# Reading a Greasy, Charged Helical Face with a Nanobody

Some binding sites are oily, some are charged, and this one is both. On the DUF3606 domain-containing protein from Sphingomonadales, the chosen site is a mostly helical surface where leucine, isoleucine, valine and alanine sit among arginines, glutamates and aspartates. A binder has to cover the greasy patches without stranding a charge against them, and it has to meet each charged group with a partner of the opposite sign. The binder here is a nanobody, changed one residue at a time. All structures and binding changes below are a computer model's predictions; none was measured in the laboratory.

Target sequence: MRLSAEGGQRMGDPILNYRACGAECREDWLRMLANENGLPFGTVRRLAEELGEREDFGELVDICERGGRAVQ

Starting nanobody: QVQLQESGGGLVQAGGSLRLSCAASGSISSLGDVGWYRQAPGKQRELVAVILGTTAIYADSVKGRFTISRDNAKNTVYLQMDSLRPEDTAVYYCNAKPRRNPGLEYWGQGTQVTVSS

In silico complex, binder last:
């Protein structure tokens, strides 16, 4: 499944940004990224904490995709 | 601007160890993730390991044998390679993505690692 960052570039209620990308909330988004890329959820959560919410649809996706290719 | 210089490559027997270093120069205070990639002859370049803060991701082929680490005081990232196999033979490249310009990335020129049986 291809995850889109276009829906995540909105001001206002952050839950709407995650729902536009097919997630219920931030935690659901992080679990989706982990599952889609074959990474442990704990790893994705720690990366998200380091990068901050602003990067949930940017650099977080990029590092998870690069890491996912490396693990399977 | 960031300039990356790899060192530590060479010839080693199977089962041996090497430590690669990636020293950064220039404005490194804003580095985001730093990683090691490798490319064997006739193969596509592949991620070996990447570190962001204290969180690392490893390729399955190196998990348990390689360790990536970061020394911010020295502006250097290391790749400790233990239990080396002939299949690890490749040119190893350092890569960094600065946090201020997320579309920008830097590559070193590479260091050759050759593992003989």

Numbers simply count along each chain, so the nanobody's do not follow the usual antibody schemes. In the starting model, its second binding loop, CDR2, covered much of the greasy surface: V50 lay against the target's I63, L52 reached L47, E50, L51 and I63, and I57 sat among L39, T43 and G67. At the charged edge, the binder's D33 (CDR1) paired with the target's R66, and K97 (CDR3) paired with D62. Each variant is compared with the baseline, meaning the best design so far.

## CDR2 and CDR3: I57 and K97

The first variant was I57→R. The binder's I57 is in CDR2, where its oily side chain touched the target's L39, T43 and G67. With I57→R, predicted binding came out far weaker than for the baseline, which stayed in place. The model gave no pose reliable enough to show new contacts. Arginine is long and charged, so it was probably a poor replacement in this largely uncharged spot.

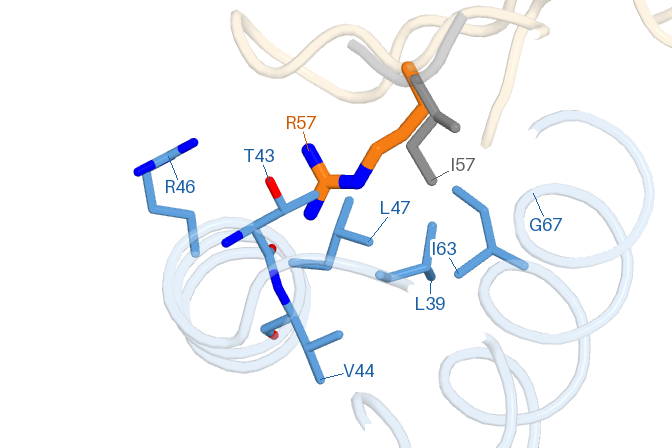
Close-up of I57→R laid onto the earlier design's pose, with the old side chain in gray, the new one in orange and target residues including L39, T43 and G67 in blue. Throughout, dashed lines are the polar contacts of just the one model drawn; the discussion ignores those that don't recur across predictions.

Next came K97→N in CDR3. The binder's K97 formed a salt bridge with the target's D62, though it also sat near R66, which carries the same positive charge. Relative to the baseline, K97→N was predicted to make the interaction with the target weaker, and the swap was dropped. No trustworthy pose emerged. Asparagine is polar but neutral, so the likely cost was the charge pairing with D62.

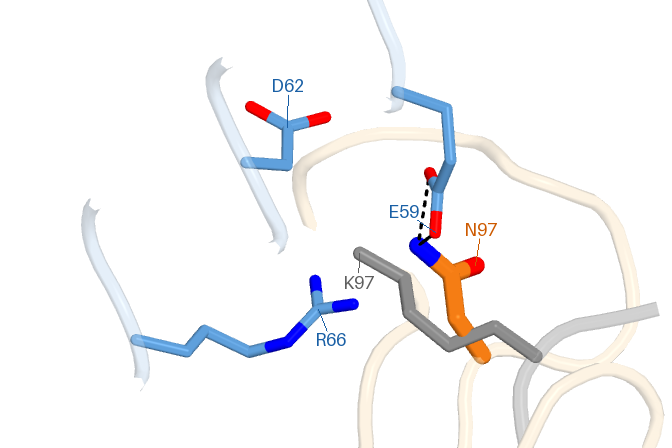
Close-up of K97→N, with the target's E59, D62 and R66.

## The middle of CDR2: L52 and V50

L52→I exchanged one oily side chain for another of the same size but different shape. The binder's L52 had packed against the target's L47, E50, L51 and I63. With isoleucine there, the binder was predicted to bind the target much less tightly, so leucine stayed. The new arrangement could not be read with confidence, and the old contacts alone don't explain so large a loss from so modest a change.

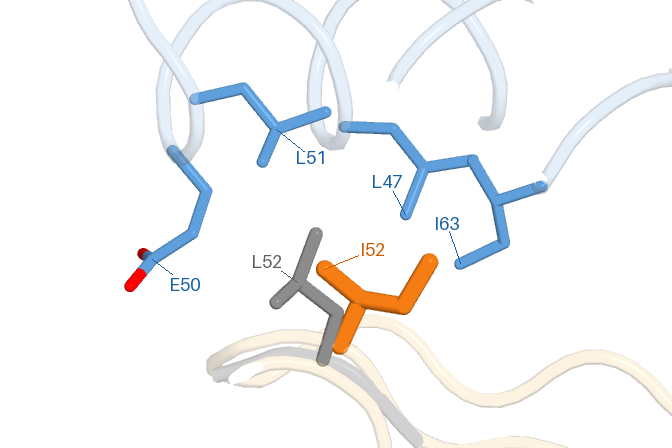
Close-up of L52→I laid onto the earlier design's pose, with the target's L47, E50, L51 and I63.

V50→A trimmed a neighboring CDR2 side chain. The binder's V50 touched the target's I63. Predicted binding deteriorated greatly after the swap, and the baseline was unchanged. The model offered no dependable pose, but alanine is smaller than valine and probably covered less of I63's oily surface.

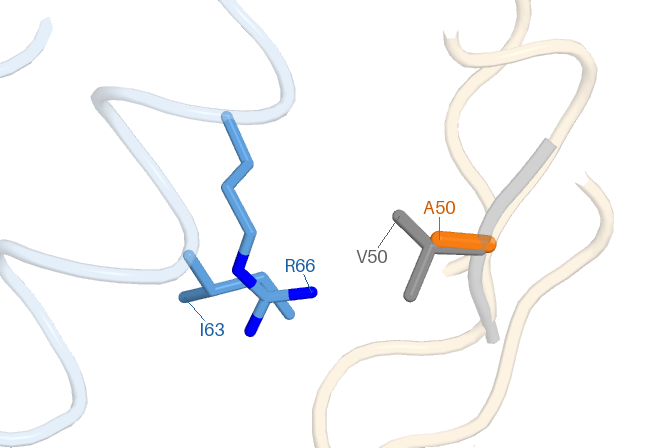
Close-up of V50→A laid onto the earlier design's pose, with the target's I63 and R66.

V50→W went the other way at the same position, replacing the side chain that touched I63 with a large aromatic one. What V50→W produced, in the model's estimate, was weaker binding, and valine was kept. Again the contacts were left unresolved. Tryptophan is oily enough for I63, so its bulk is the likelier problem.

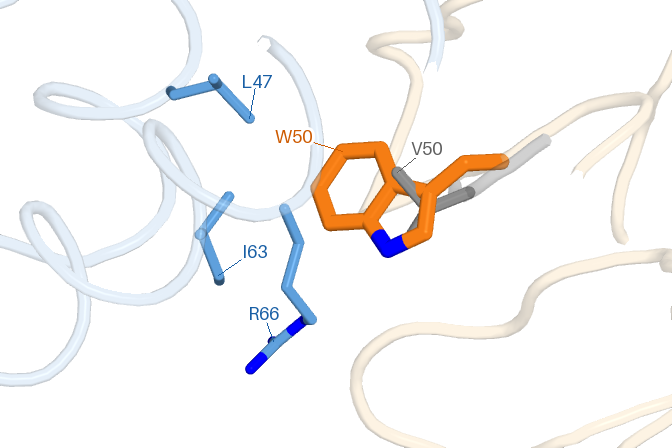
Close-up of V50→W, with the target's L47, I63 and R66.

## The far side of CDR2: I57 and Y58

I57→V returned to the residue that met the target's L39, T43 and G67, this time keeping it oily and branched but making it slightly smaller. With I57→V, predicted binding came out far weaker than for the baseline, which carried on with isoleucine. No reliable pose was available. Valine may simply have filled this spot less completely.

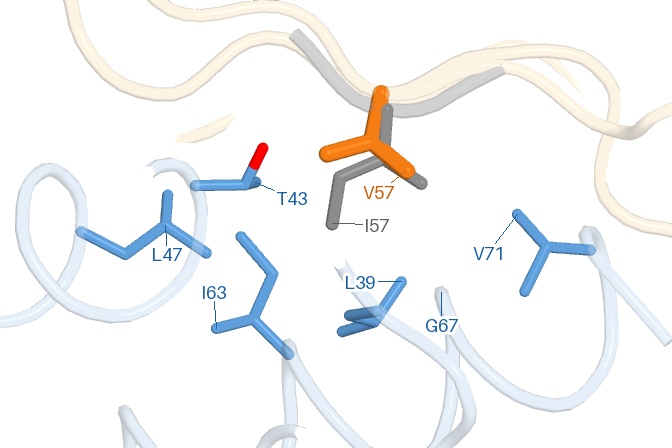
Close-up of I57→V laid onto the earlier design's pose, with target residues including L39, T43 and G67.

I57→Y tested a larger, aromatic side chain against the same three target residues. Relative to the baseline, it was predicted to make the interaction much weaker, and it was not kept. The model did not settle on a pose it could support. Tyrosine is bulkier than isoleucine and carries a polar hydroxyl, so it may have been too large or too polar here.

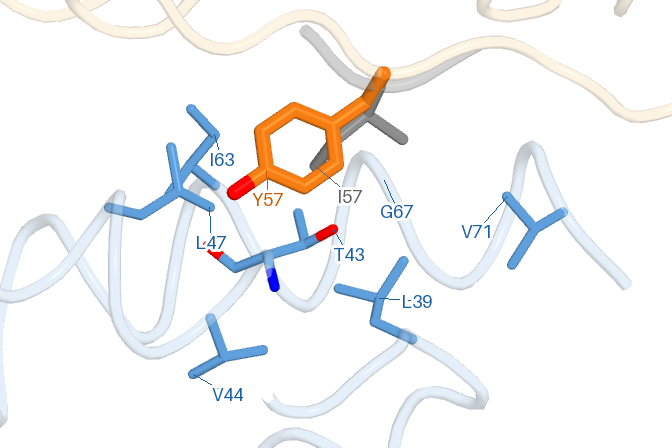
Close-up of I57→Y laid onto the earlier design's pose, with target residues including L39, T43 and G67.

Y58→S changed the next residue along. The binder's Y58 was at the margin of the interface, with only a slight touch on the target's V71. With serine, the binder was nevertheless predicted to bind the target much less tightly, and tyrosine remained. No new contacts could be assigned, and so slight an old contact doesn't account for the size of the drop.

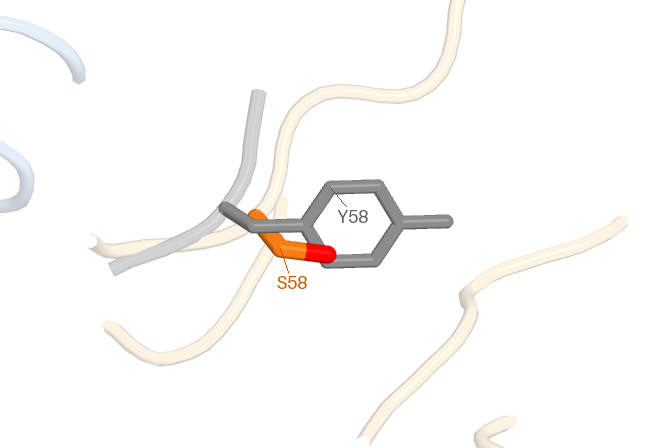
Close-up of Y58→S laid onto the earlier design's pose, with no target residue close enough to be drawn.

## V50 and L52 again

V50→E put a negative charge where the binder's valine had touched the target's oily I63. Predicted binding deteriorated greatly, and the baseline kept its valine. The pose was too uncertain to interpret. A charged side chain gains little from an oily neighbor, which probably counted against glutamate.

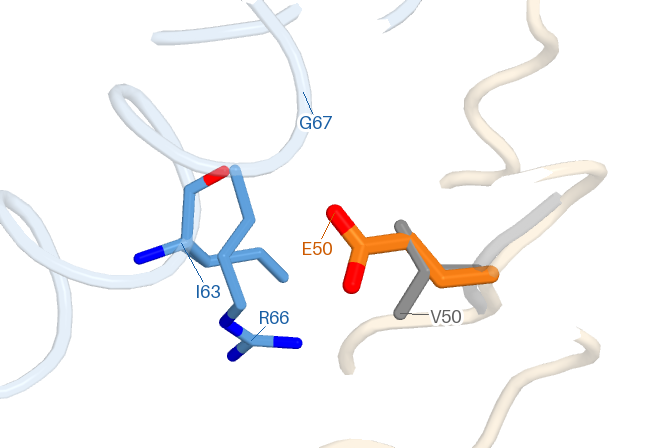
Close-up of V50→E laid onto the earlier design's pose, with the target's I63, R66 and G67.

L52→F replaced the leucine that lay against the target's L47, E50, L51 and I63 with an aromatic ring. Our calculations indicated that L52→F strongly disfavored complex formation with the target, so it was left out. No clear interface was predicted. Phenylalanine is still oily, so its larger, flat ring may have been what fitted poorly.

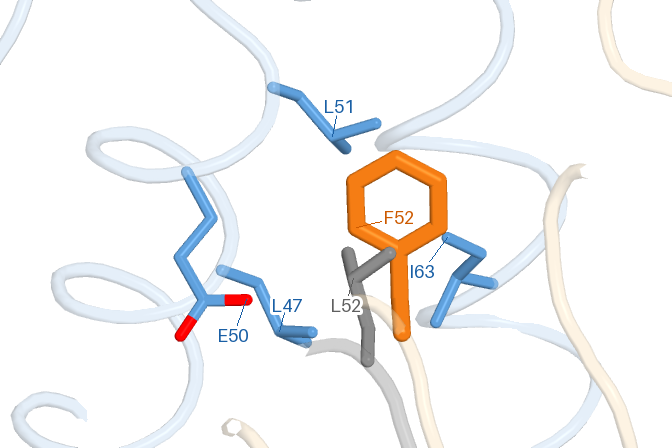
Close-up of L52→F, with the target's L47, E50, L51 and I63.

L52→K gave the same position a positive charge. Leucine's surroundings included the target's acidic E50 as well as oily L47, L51 and I63. What L52→K produced, by prediction, was much weaker binding, and it was rejected. No confident contacts came with it. Any attraction to E50 was apparently not enough to repay putting a charge among three oily residues.

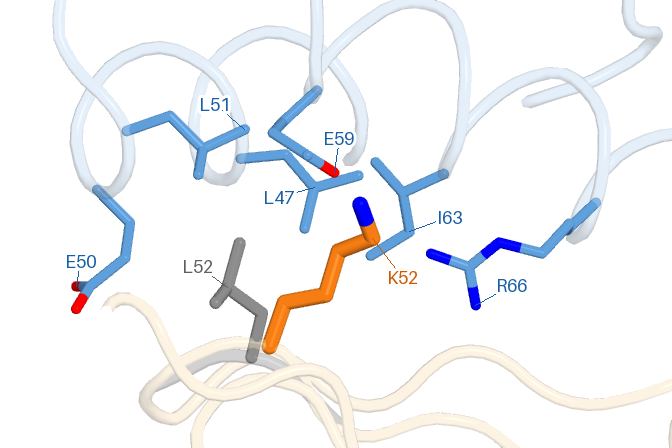
Close-up of L52→K laid onto the earlier design's pose, with target residues including L47, E50, L51 and I63.

L52→W tried the largest aromatic side chain against the same four target residues. With it, predicted binding came out far weaker than for the baseline, and leucine stayed once more. The model could not place the complex reliably. As with phenylalanine, excess bulk is a plausible cause.

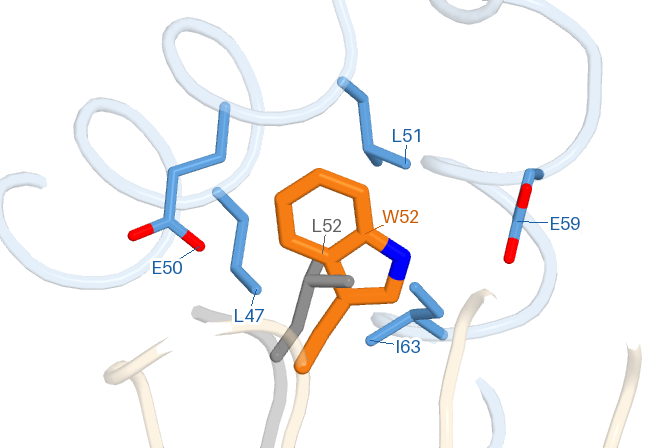
Close-up of L52→W, with target residues including L47, E50, L51 and I63.

## The tip of CDR2 and CDR1: G53 and D33

G53→K added a long, positively charged side chain at the tip of CDR2, where the binder's glycine had only grazed the target's E50. Relative to the baseline, G53→K was predicted to make the interaction stronger, and it became the new baseline. K53 now packed against E50 and hydrogen-bonded to it through its backbone. The binder's T54 and T55 gained hydrogen bonds to E50 as well, while K97 lost its salt bridge with D62. Lysine's charge suits acidic E50, which may have helped draw the loop in.

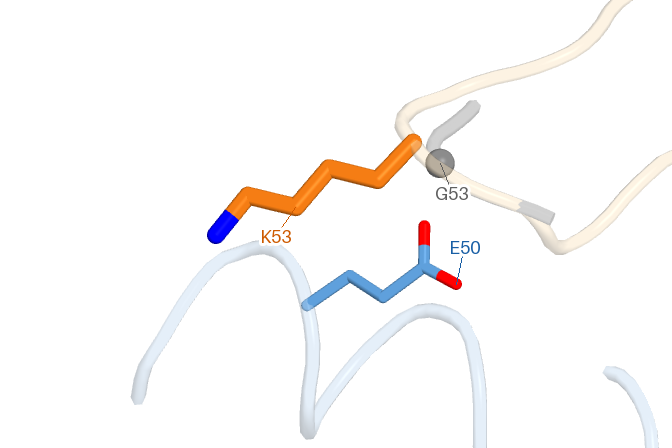
Close-up of G53→K, with the target's E50.

D33→Y, tried on the K53 baseline, altered CDR1. The binder's D33 formed a salt bridge with the target's R66 and touched I63, but sat near E59 and D62, which share its negative charge. With tyrosine, the binder was predicted to bind about as tightly as before, and aspartate was retained. Y33 hydrogen-bonded to D62 and R66 and packed on both and on I63, and the binder's E105 gained a salt bridge with R66. In exchange, L52 lost I63, I57 lost L47, and D60 lost its backbone hydrogen bond with A70. These gains and losses may roughly have canceled out.

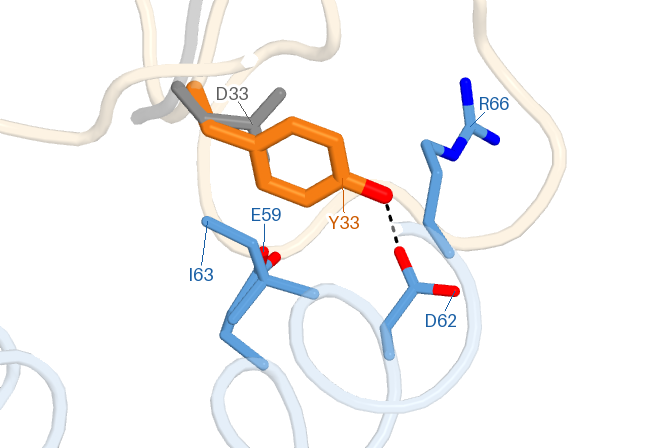
Close-up of D33→Y, with the target's E59, D62, I63 and R66.

## L52, A59 and Y58 along CDR2

L52→V, also on the K53 baseline, shortened the side chain that met the target's L47, E50, L51 and I63. Predicted binding improved, and the swap was carried forward. V52 kept L47, E50 and L51 but gave up I63, while the binder's K97 regained its salt bridge with D62. That recovered charge pairing may have outweighed the lost oily contact.

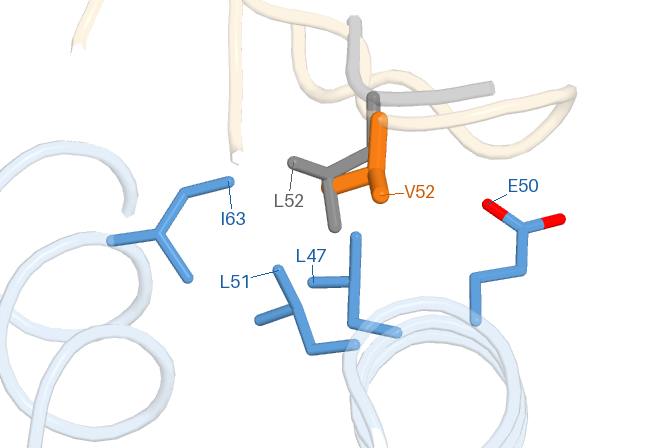
Close-up of L52→V, with the target's L47, E50, L51 and I63.

A59→F, now on the baseline with V52 and K53, enlarged a small residue near the end of CDR2 that just brushed the target's A70. Our calculations indicated that A59→F disfavored complex formation with the target, and alanine was kept. F59 did pack more fully on A70, so the contacts don't explain the loss; the bulky ring may have carried a cost they don't show.

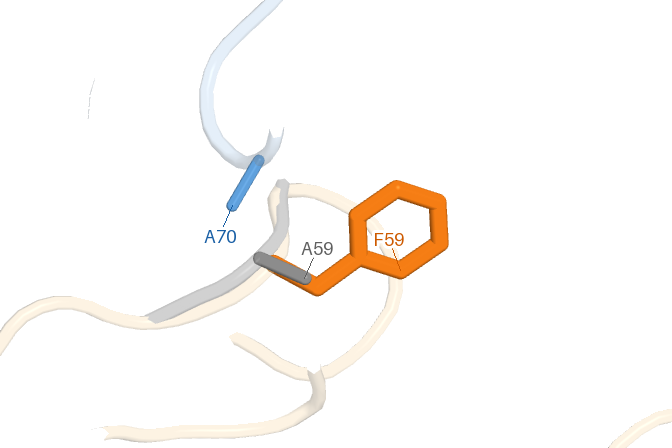
Close-up of A59→F, with the target's A70.

Y58→T replaced the large aromatic residue beside it, which had only a faint contact with the target's V71. What Y58→T produced, according to the model, was tighter binding, and threonine joined the baseline. T58 still made no more than a faint contact with V71, so the direct contacts don't reveal why.

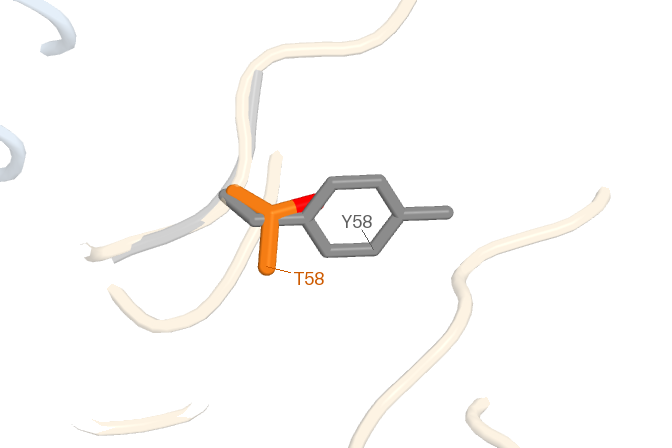
Close-up of Y58→T, with no target residue close enough to be drawn.

## The CDR3 edge: P102

P102→F, tested with V52, K53 and T58 in place, put an aromatic ring at a CDR3 position where proline had no steady contact with the target. With P102→F, predicted binding came out about equal to the baseline, and proline was kept. Phenylalanine found no steady contact either, which fits the lack of change.

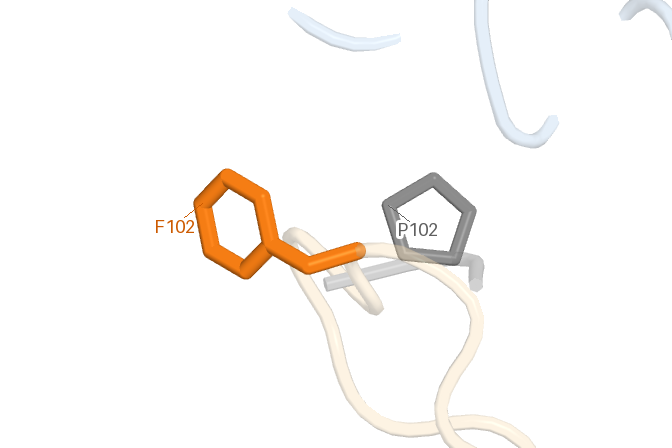
Close-up of P102→F with the old binder laid onto the new pose and no target residue close enough to be drawn.

## The finished interface

The best design overall combined G53→K, L52→V and Y58→T. It was predicted to bind far more strongly than the starting nanobody, with a confidently modeled interface.

Final nanobody: QVQLQESGGGLVQAGGSLRLSCAASGSISSLGDVGWYRQAPGKQRELVAVIVKTTAITADSVKGRFTISRDNAKNTVYLQMDSLRPEDTAVYYCNAKPRRNPGLEYWGQGTQVTVSS

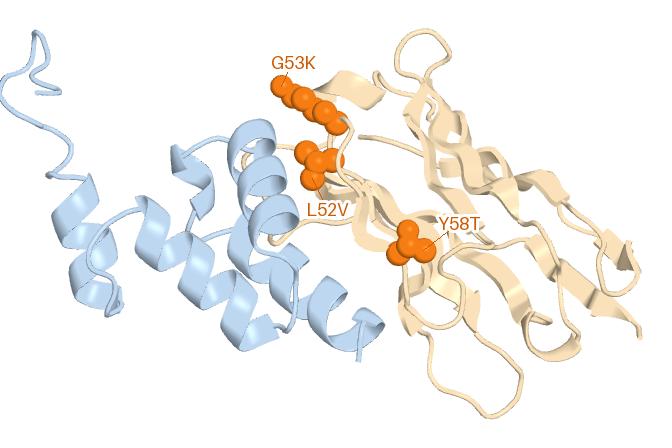
The whole final complex, with the target in pale blue, the binder in pale orange and the side chains that differ from the start as orange spheres.

## What this target wants from a binder

The predictions favor a compact, oily CDR2 over the target's greasy helical surface. At position 50, valine was preferred to smaller alanine, larger tryptophan and charged glutamate. At 57, isoleucine was preferred to valine, tyrosine and arginine. Both positions seem to want a medium-sized oily side chain, without added bulk or charge.

Position 52 also favors a modest oily side chain over lysine or a large aromatic ring, but its neighbors may matter. Valine helped once K53 was present, whereas isoleucine, phenylalanine, lysine and tryptophan were tried only before that change. Whether they would fare differently beside K53 is unknown.

At the tip of the loop, lysine at 53 is favored near the target's acidic E50, supported by hydrogen bonds from T54 and T55. At the charged edge, a positive residue at 97 suits D62, although K53 helped even while that salt bridge was absent. Position 33 is more tolerant: aspartate can pair with R66, and tyrosine did about as well with hydrogen bonds.

At the margins, contacts are a weaker guide. Small alanine is favored over phenylalanine at 59, even though phenylalanine touched more of the target. At 58, serine hurt on the starting design and threonine helped on a later one, so neither result gives a general rule about polar residues there. At 102, away from steady contact, an added aromatic ring offered no predicted benefit.